The binder, a nanobody, covers a mostly helical surface on a four helix bundle protein from unclassified Candidatus Saccharibacteria, where aromatic and aliphatic side chains lie among several arginines and a glutamate.

Target sequence: MASYVFDKRAWETMSLFEQMGNIGSEVGRALAAKRRNDKQSTESALYRGLDLIDFTAQLWVRRSPHRLKELLRARELFIQSVTTTREDKTLEPYFMQFAIAARLRR

Starting binder: EVQLVESGGGLVQPGRSLTLSCAASGSTSPSDPSGWYRQAPGKQRELVAAILRTITDYADSVKGRFTISRDNAKNSIYLQMNSLRPEDTALYYCARIVISQNNREYWGQGTQVTVSS

Computed backbone of the complex, before any changes:
Amino acid sequence: MASYVFDKRAWETMSLFEQMGNIGSEVGRALAAKRRNDKQSTESALYRGLDLIDFTAQLWVRRSPHRLKELLRARELFIQSVTTTREDKTLEPYFMQFAIAARLRR
Amino acid sequence: EVQLVESGGGLVQPGRSLTLSCAASGSTSPSDPSGWYRQAPGKQRELVAAILRTITDYADSVKGRFTISRDNAKNSIYLQMNSLRPEDTALYYCARIVISQNNREYWGQGTQVTVSS
Repeated sequence: MASYVFDKRAWETMSLFEQMGNIGSEVGRALAAKRRNDKQSTESALYRGLDLIDFTAQLWVRRSPHRLKELLRARELFIQSVTTTREDKTLEPYFMQFAIAARLRR
Repeated sequence: EVQLVESGGGLVQPGRSLTLSCAASGSTSPSDPSGWYRQAPGKQRELVAAILRTITDYADSVKGRFTISRDNAKNSIYLQMNSLRPEDTALYYCARIVISQNNREYWGQGTQVTVSS
């Protein structure tokens, strides 16, 4: 079973594509749990996803500030999609493209 | 069908700059993930730089010297190579993952970059 301990060093060594793809995994988990009405799993995945986004935003302020608007918009849509009835259907495909782009390293 | 055509390679002295271009044609979007790779004789091909939307990835050996960029109107990506070194000598390829074609990979034929005194 995965630990709640977040490895900040490992995260910092990932490509930006990998970081976005891993955020997308938590987004997908939260939305899937919401659709099956699993409140506990929804909340857990939401908080994990927001932690990843917030840490990534801190890194991007220093490394890639011009990308920050895109990430913060995605953060807003994630919260909206999980906590309201307004699910943004573009959110999961948006993150999936970065998981695909991470394959460019392979 | 998708075609990728590289240009801009050549022979340059160490410390100089080159800009590589990769023009895409066919059923592909400028928003498809794209990258530059290089292969020196006797070495494995390595990723140099990749781009999707506003997000980029660089090999450690080129960070700070090379910049990838994209022109959506021309469906093209570029590699600005500054402070070139002899170890940058390689055949440079562009590649694209076409998401609409089940993530099919397309590759160009390459353009040679030679850095020597």

Numbering is sequential along each chain, not an antibody scheme. The binder's CDR2 lies against the target's F17, R67 and F98, while its framework and CDR3 meet the helix carrying the target's I100 and L104. All structures and outcomes here come from computed predictions of the interface, not from measurements.

## Variant 1: T54D, A59Y

When T54D and A59Y are applied, binding should persist roughly unchanged, so the start remains the working design. In CDR2, D54 gives up threonine's hydrogen bonds to the target's R67 and E70, which suggests they are dispensable. Position 59 only grazes the target's R105 either way.

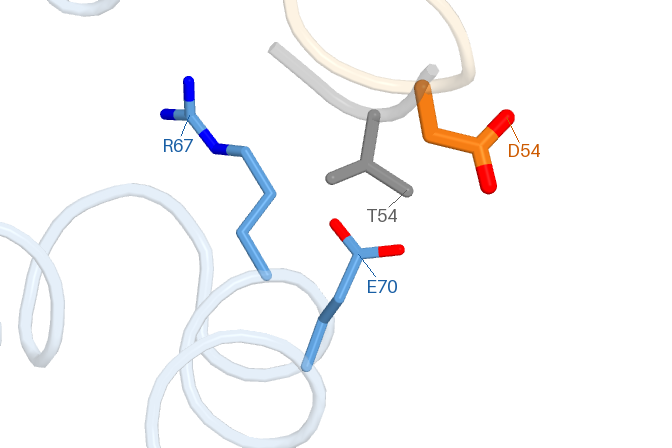
T54D, with the old side chain gray, the new one orange, and the target's R67 and E70 blue. The close-ups each come from a single predicted structure, whose polar contacts are dashed; the text follows the consensus of the predictions, so the two can differ.

## Variant 2: S34G, D57G

Predicted binding, given S34G and D57G, drops sharply, and no reliable pose emerges. The binder's D57, in CDR2, rests on the target's F17 and forms a salt bridge with its R105; glycine has no side chain for either. S34 in CDR1 hardly meets the target, though its replacement may contribute.

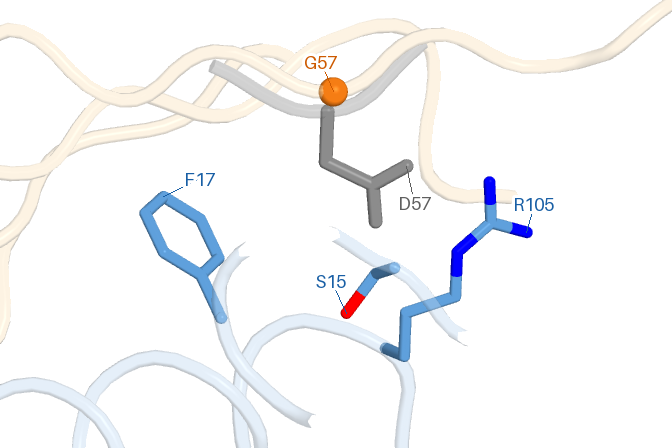
D57G laid onto the earlier pose, beside the target's S15, F17 and R105.

## Variant 3: L52I, I97V

For L52I with I97V, the computed verdict is strongly unfavorable. The binder's L52 nestles against the target's F17, Q97, F98 and A101, and I97 in CDR3 against the target's I100 and L104. The variant cannot be placed confidently despite staying hydrophobic, so branching or reach probably matters.

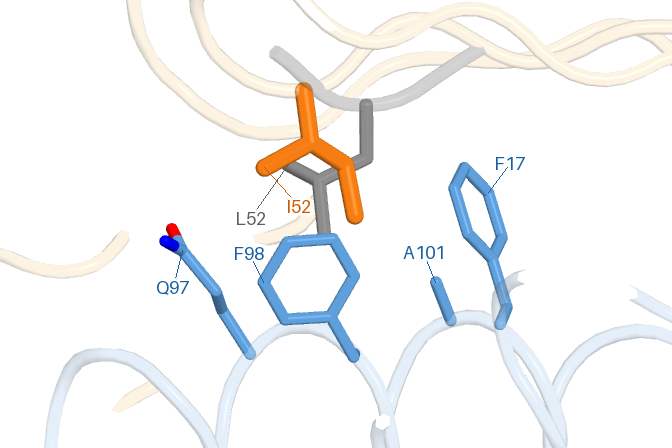
L52I among the target's F17, Q97, F98 and A101.

## Variant 4: I55Q, D57E

With I55Q and D57E, contact with the target should weaken greatly. The binder's I55 sits among the target's L16, F17, M20, W60, R67 and F98, a largely nonpolar pocket that may suit glutamine poorly. E57 keeps the charge but could misalign the salt bridge. No dependable structure settles the question.

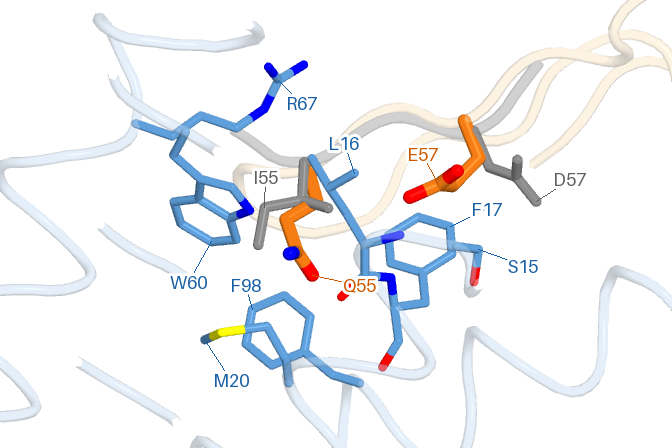
I55Q and D57E on the earlier pose, near the target's L16, F17, W60 and R67.

## Variant 5: A50M, D57W

Given A50M and D57W, modelled binding falls steeply, leaving the pose uncertain. The binder's small A50 fits against the target's F17 and L104, where methionine may be crowded. Tryptophan adds more bulk and removes the charge paired with the target's R105.

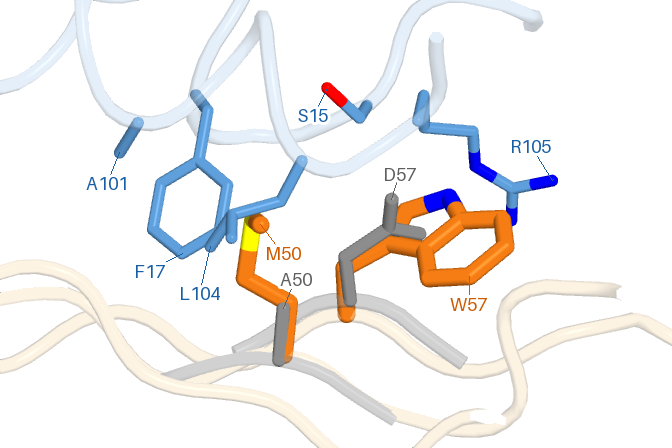
D57W and A50M on the earlier pose, with the target's F17, L104 and R105.

## Variant 6: I51L, D57Y

Looking at I51L and D57Y, the prediction is very unfavorable, with no trustworthy pose. The binder's I51 only brushes the target's F17, so losing the acid at 57 is the likelier cause, although that change is not isolated.

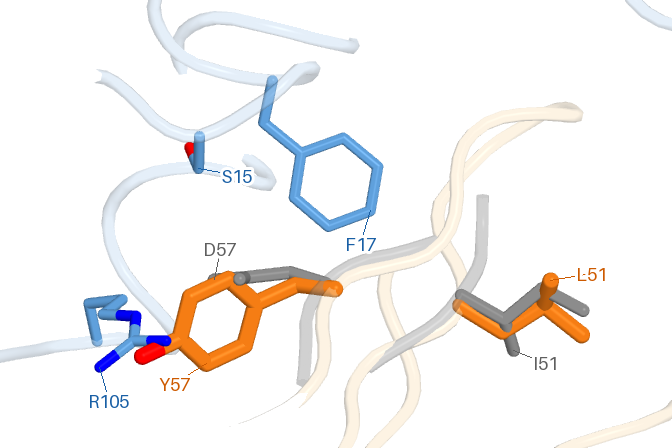
D57Y and I51L on the earlier pose, by the target's S15, F17 and R105.

## Variant 7: L52Q, N103W

When L52Q and N103W are applied, binding should weaken severely. Glutamine brings a polar amide to where leucine meets the target's F17 and F98, and tryptophan enlarges a CDR3 residue lying on the target's I100. Either could explain why the binder finds no settled position.

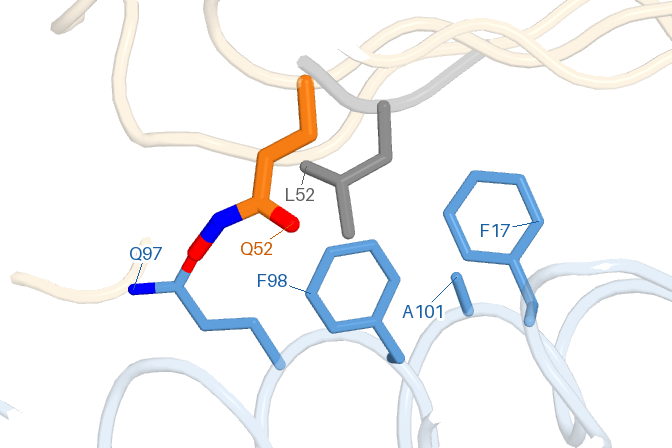
L52Q with the target's F17, Q97, F98 and A101.

## Variant 8: S34K, I55D

Predicted binding, given S34K and I55D, stays about level, and neither change is kept. The binder adopts a different pose, in which neither K34 nor D55 touches the target consistently. This is therefore no evidence that isoleucine's pocket accepts an acid.

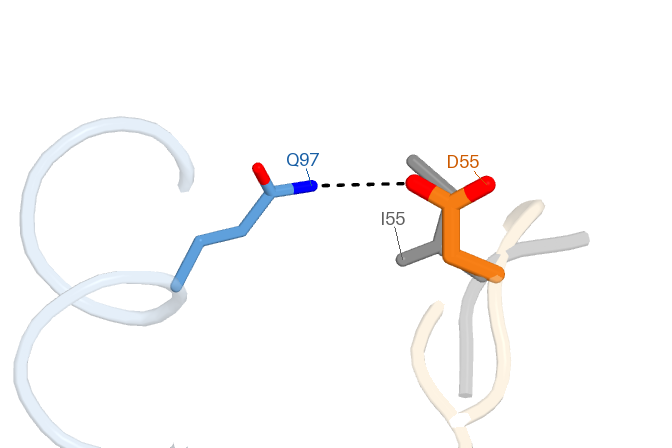
I55D, with the old binder laid onto the new pose and the target's Q97 shown.

## Variant 9: S31R, R53K

For S31R and R53K, the modelled verdict is strongly unfavorable, and the pose is unresolved. The binder's R53 pairs with the target's E70 and leans on its Y94 and F98; lysine keeps the charge but lacks the flat guanidinium. R31 adds bulk and charge where serine in CDR1 skims the target's Q97.

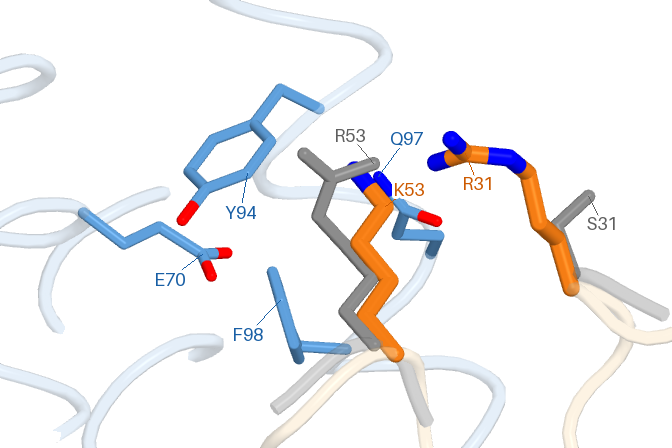
R53K and S31R on the earlier pose, near the target's E70, Y94, Q97 and F98.

## Variant 10: R53K, A59S

With R53K and A59S, contact should weaken, again without a reliable pose. The binder's A59 scarcely reaches the target's R105, so suspicion falls on the recurring lysine, which may reproduce arginine's salt bridge and packing poorly.

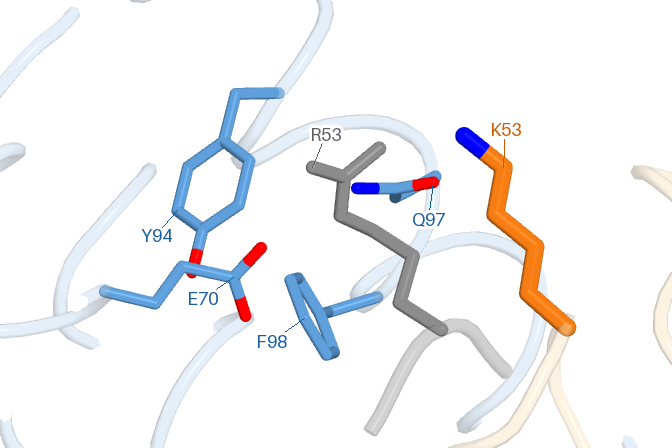
R53K beside the target's E70, Y94, Q97 and F98.

## Variant 11: T54S, I55W

Given T54S and I55W, predicted binding rises, and this becomes the working design. W55 keeps all of isoleucine's partners and also packs against and hydrogen bonds to the target's E70. An indole plausibly suits a greasy pocket with an acid at its edge, though the two changes are not separated.

Meanwhile the binder's S54 has no lasting contact, its R53 leaves the target's Y94 and F98, and its I99 gains the target's I100.

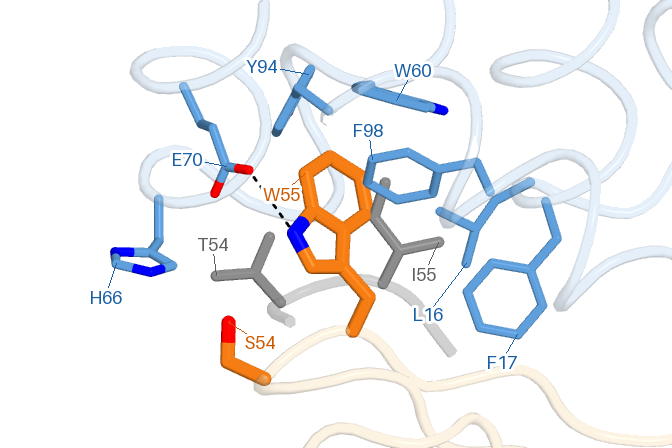
I55W and T54S with the target's L16, F17, W60, E70 and F98.

## Variant 12: N103L, E105D

Looking at N103L and E105D, the computed verdict is very unfavorable. In the working design's CDR3, N103 lies on the target's I100 and makes a backbone hydrogen bond to its R103, while E105 pairs with the target's R106. Aspartate may fall short, or leucine may disturb the loop; the pose is too uncertain to tell.

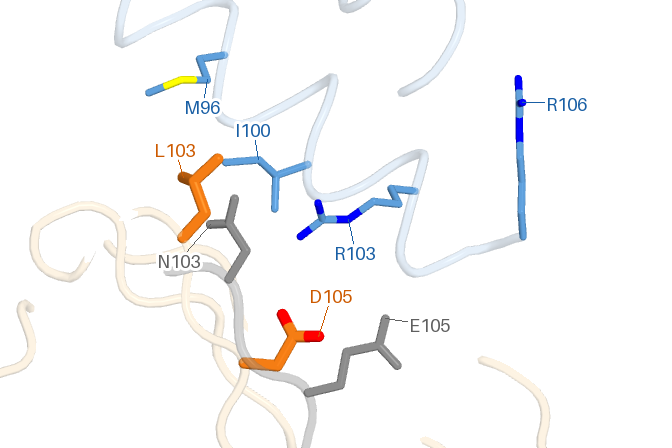
N103L and E105D near the target's I100, R103 and R106.

## Variant 13: P33M, W55F

When P33M and W55F are applied, binding should weaken. F55 loses the target's F17 and, lacking an indole NH, the hydrogen bond to its E70. In CDR1, M33 adds the target's Q97, and the binder's S54 now bonds to that same E70. These gains apparently fall short, especially as the binder's L52 and N103 release the target's A101 and R103, respectively.

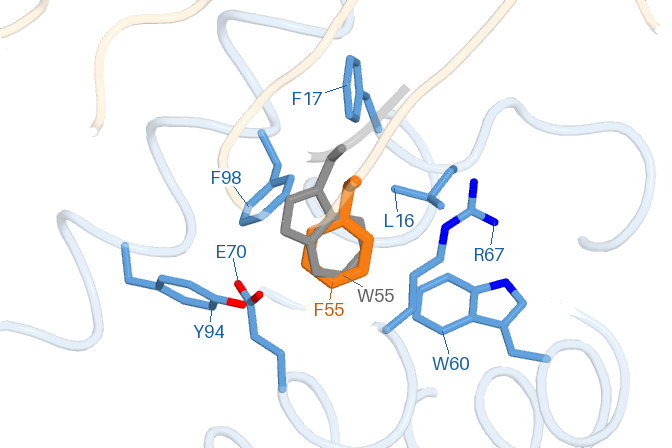
W55F among the target's F17, W60, R67, E70 and F98.

## Variant 14: W55I, E105R

Expected binding, given W55I and E105R, stays about level, so the working design stands. Isoleucine loses the target's E70, while the binder's R53 settles against the target's E70, Y94 and F98. The new arginine trades a salt bridge for hydrogen bonds to the backbone of the target's R103 and R106. Gains and losses may cancel.

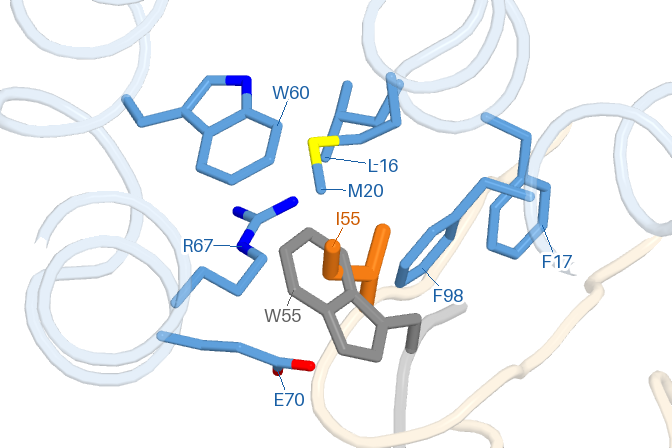
W55I with the target's L16, F17, M20, W60 and E70.

## Variant 15: W55V, I97T

For W55V with I97T, the prediction is strongly unfavorable and yields no convincing pose. Valine probably underfills tryptophan's pocket, while threonine puts a hydroxyl where isoleucine meets the target's nonpolar I100 and L104.

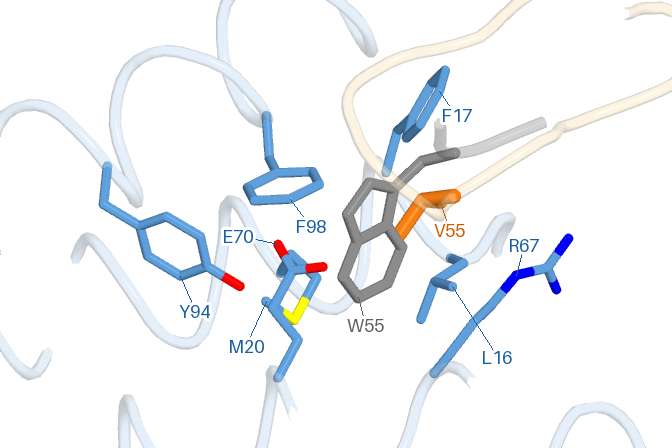
W55V with the target's L16, F17, M20, E70 and F98.

## Variant 16: R53N, E105R

With R53N and E105R, contact should strengthen, and both changes enter the working design. The binder's R53 only grazes the target's Q97, whereas N53 hydrogen bonds to it. The binder's R105 again bonds to the backbone of the target's R103 and R106, despite the former's like charge nearby. Either change may be responsible.

Elsewhere, the binder's P33 gains the target's L104 and its I97 the target's R103. Its D57 leaves the target's F17, and its Y58 loses a backbone hydrogen bond to the target's R105.

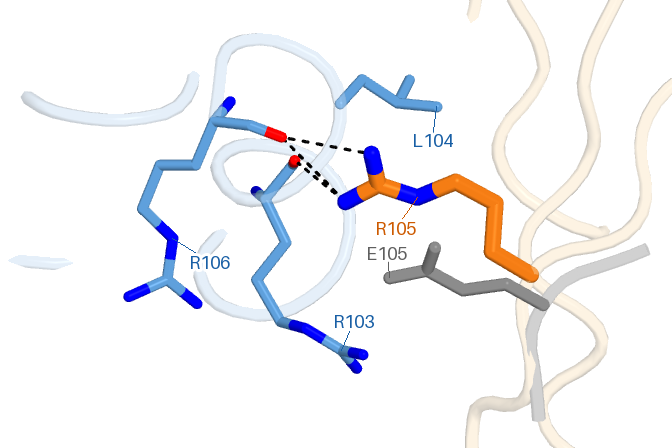
E105R beside the target's R103, L104 and R106.

## Variant 17: G35Q, I97T

Given G35Q and I97T, predicted binding drops sharply, with no dependable pose. Threonine likely spoils the binder's packing against the target's I100, R103 and L104. Glutamine may also lack room where G35, in CDR1, just brushes the target's L104.

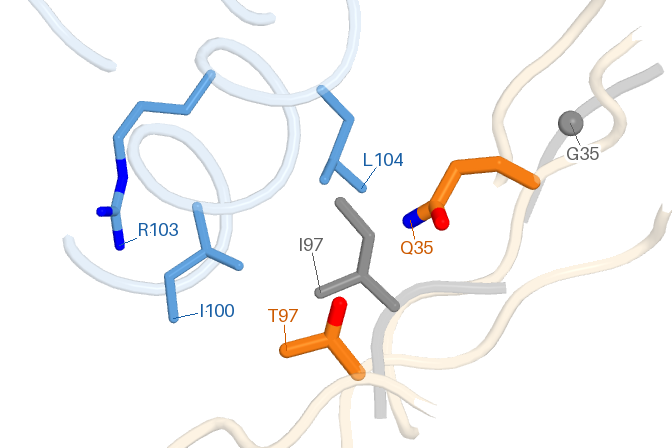
I97T and G35Q near the target's I100, R103 and L104.

## What the target wants

The best design is variant 16, carrying R53N, T54S, I55W and E105R. It is predicted to bind far better than the start, with moderate confidence in the modelled interface.

Final binder: EVQLVESGGGLVQPGRSLTLSCAASGSTSPSDPSGWYRQAPGKQRELVAAILNSWTDYADSVKGRFTISRDNAKNSIYLQMNSLRPEDTALYYCARIVISQNNRRYWGQGTQVTVSS

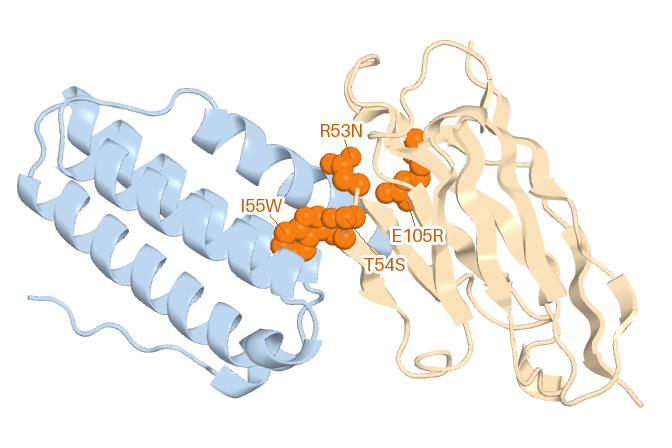
The final complex, with the target pale blue, the binder pale orange, and side chains that differ from the start as orange spheres.

In the binder's CDR2, the predictions favor tryptophan at 55 to fill the pocket and bond to the target's E70, leucine at 52 against the target's F17 and F98, and aspartate at 57 facing the target's R105. Along the target's I100 and L104 they favor isoleucine at binder position 97, with P33, Y37, L47 and I99 completing the binder's packing. Asparagine at 53 and arginine at 105 are favored together, supplying hydrogen bonds.

They disfavor variants that replace the binder's L52 or D57, shrink its I97, or put lysine at 53. Because every change comes paired with another, each single-position preference remains an inference.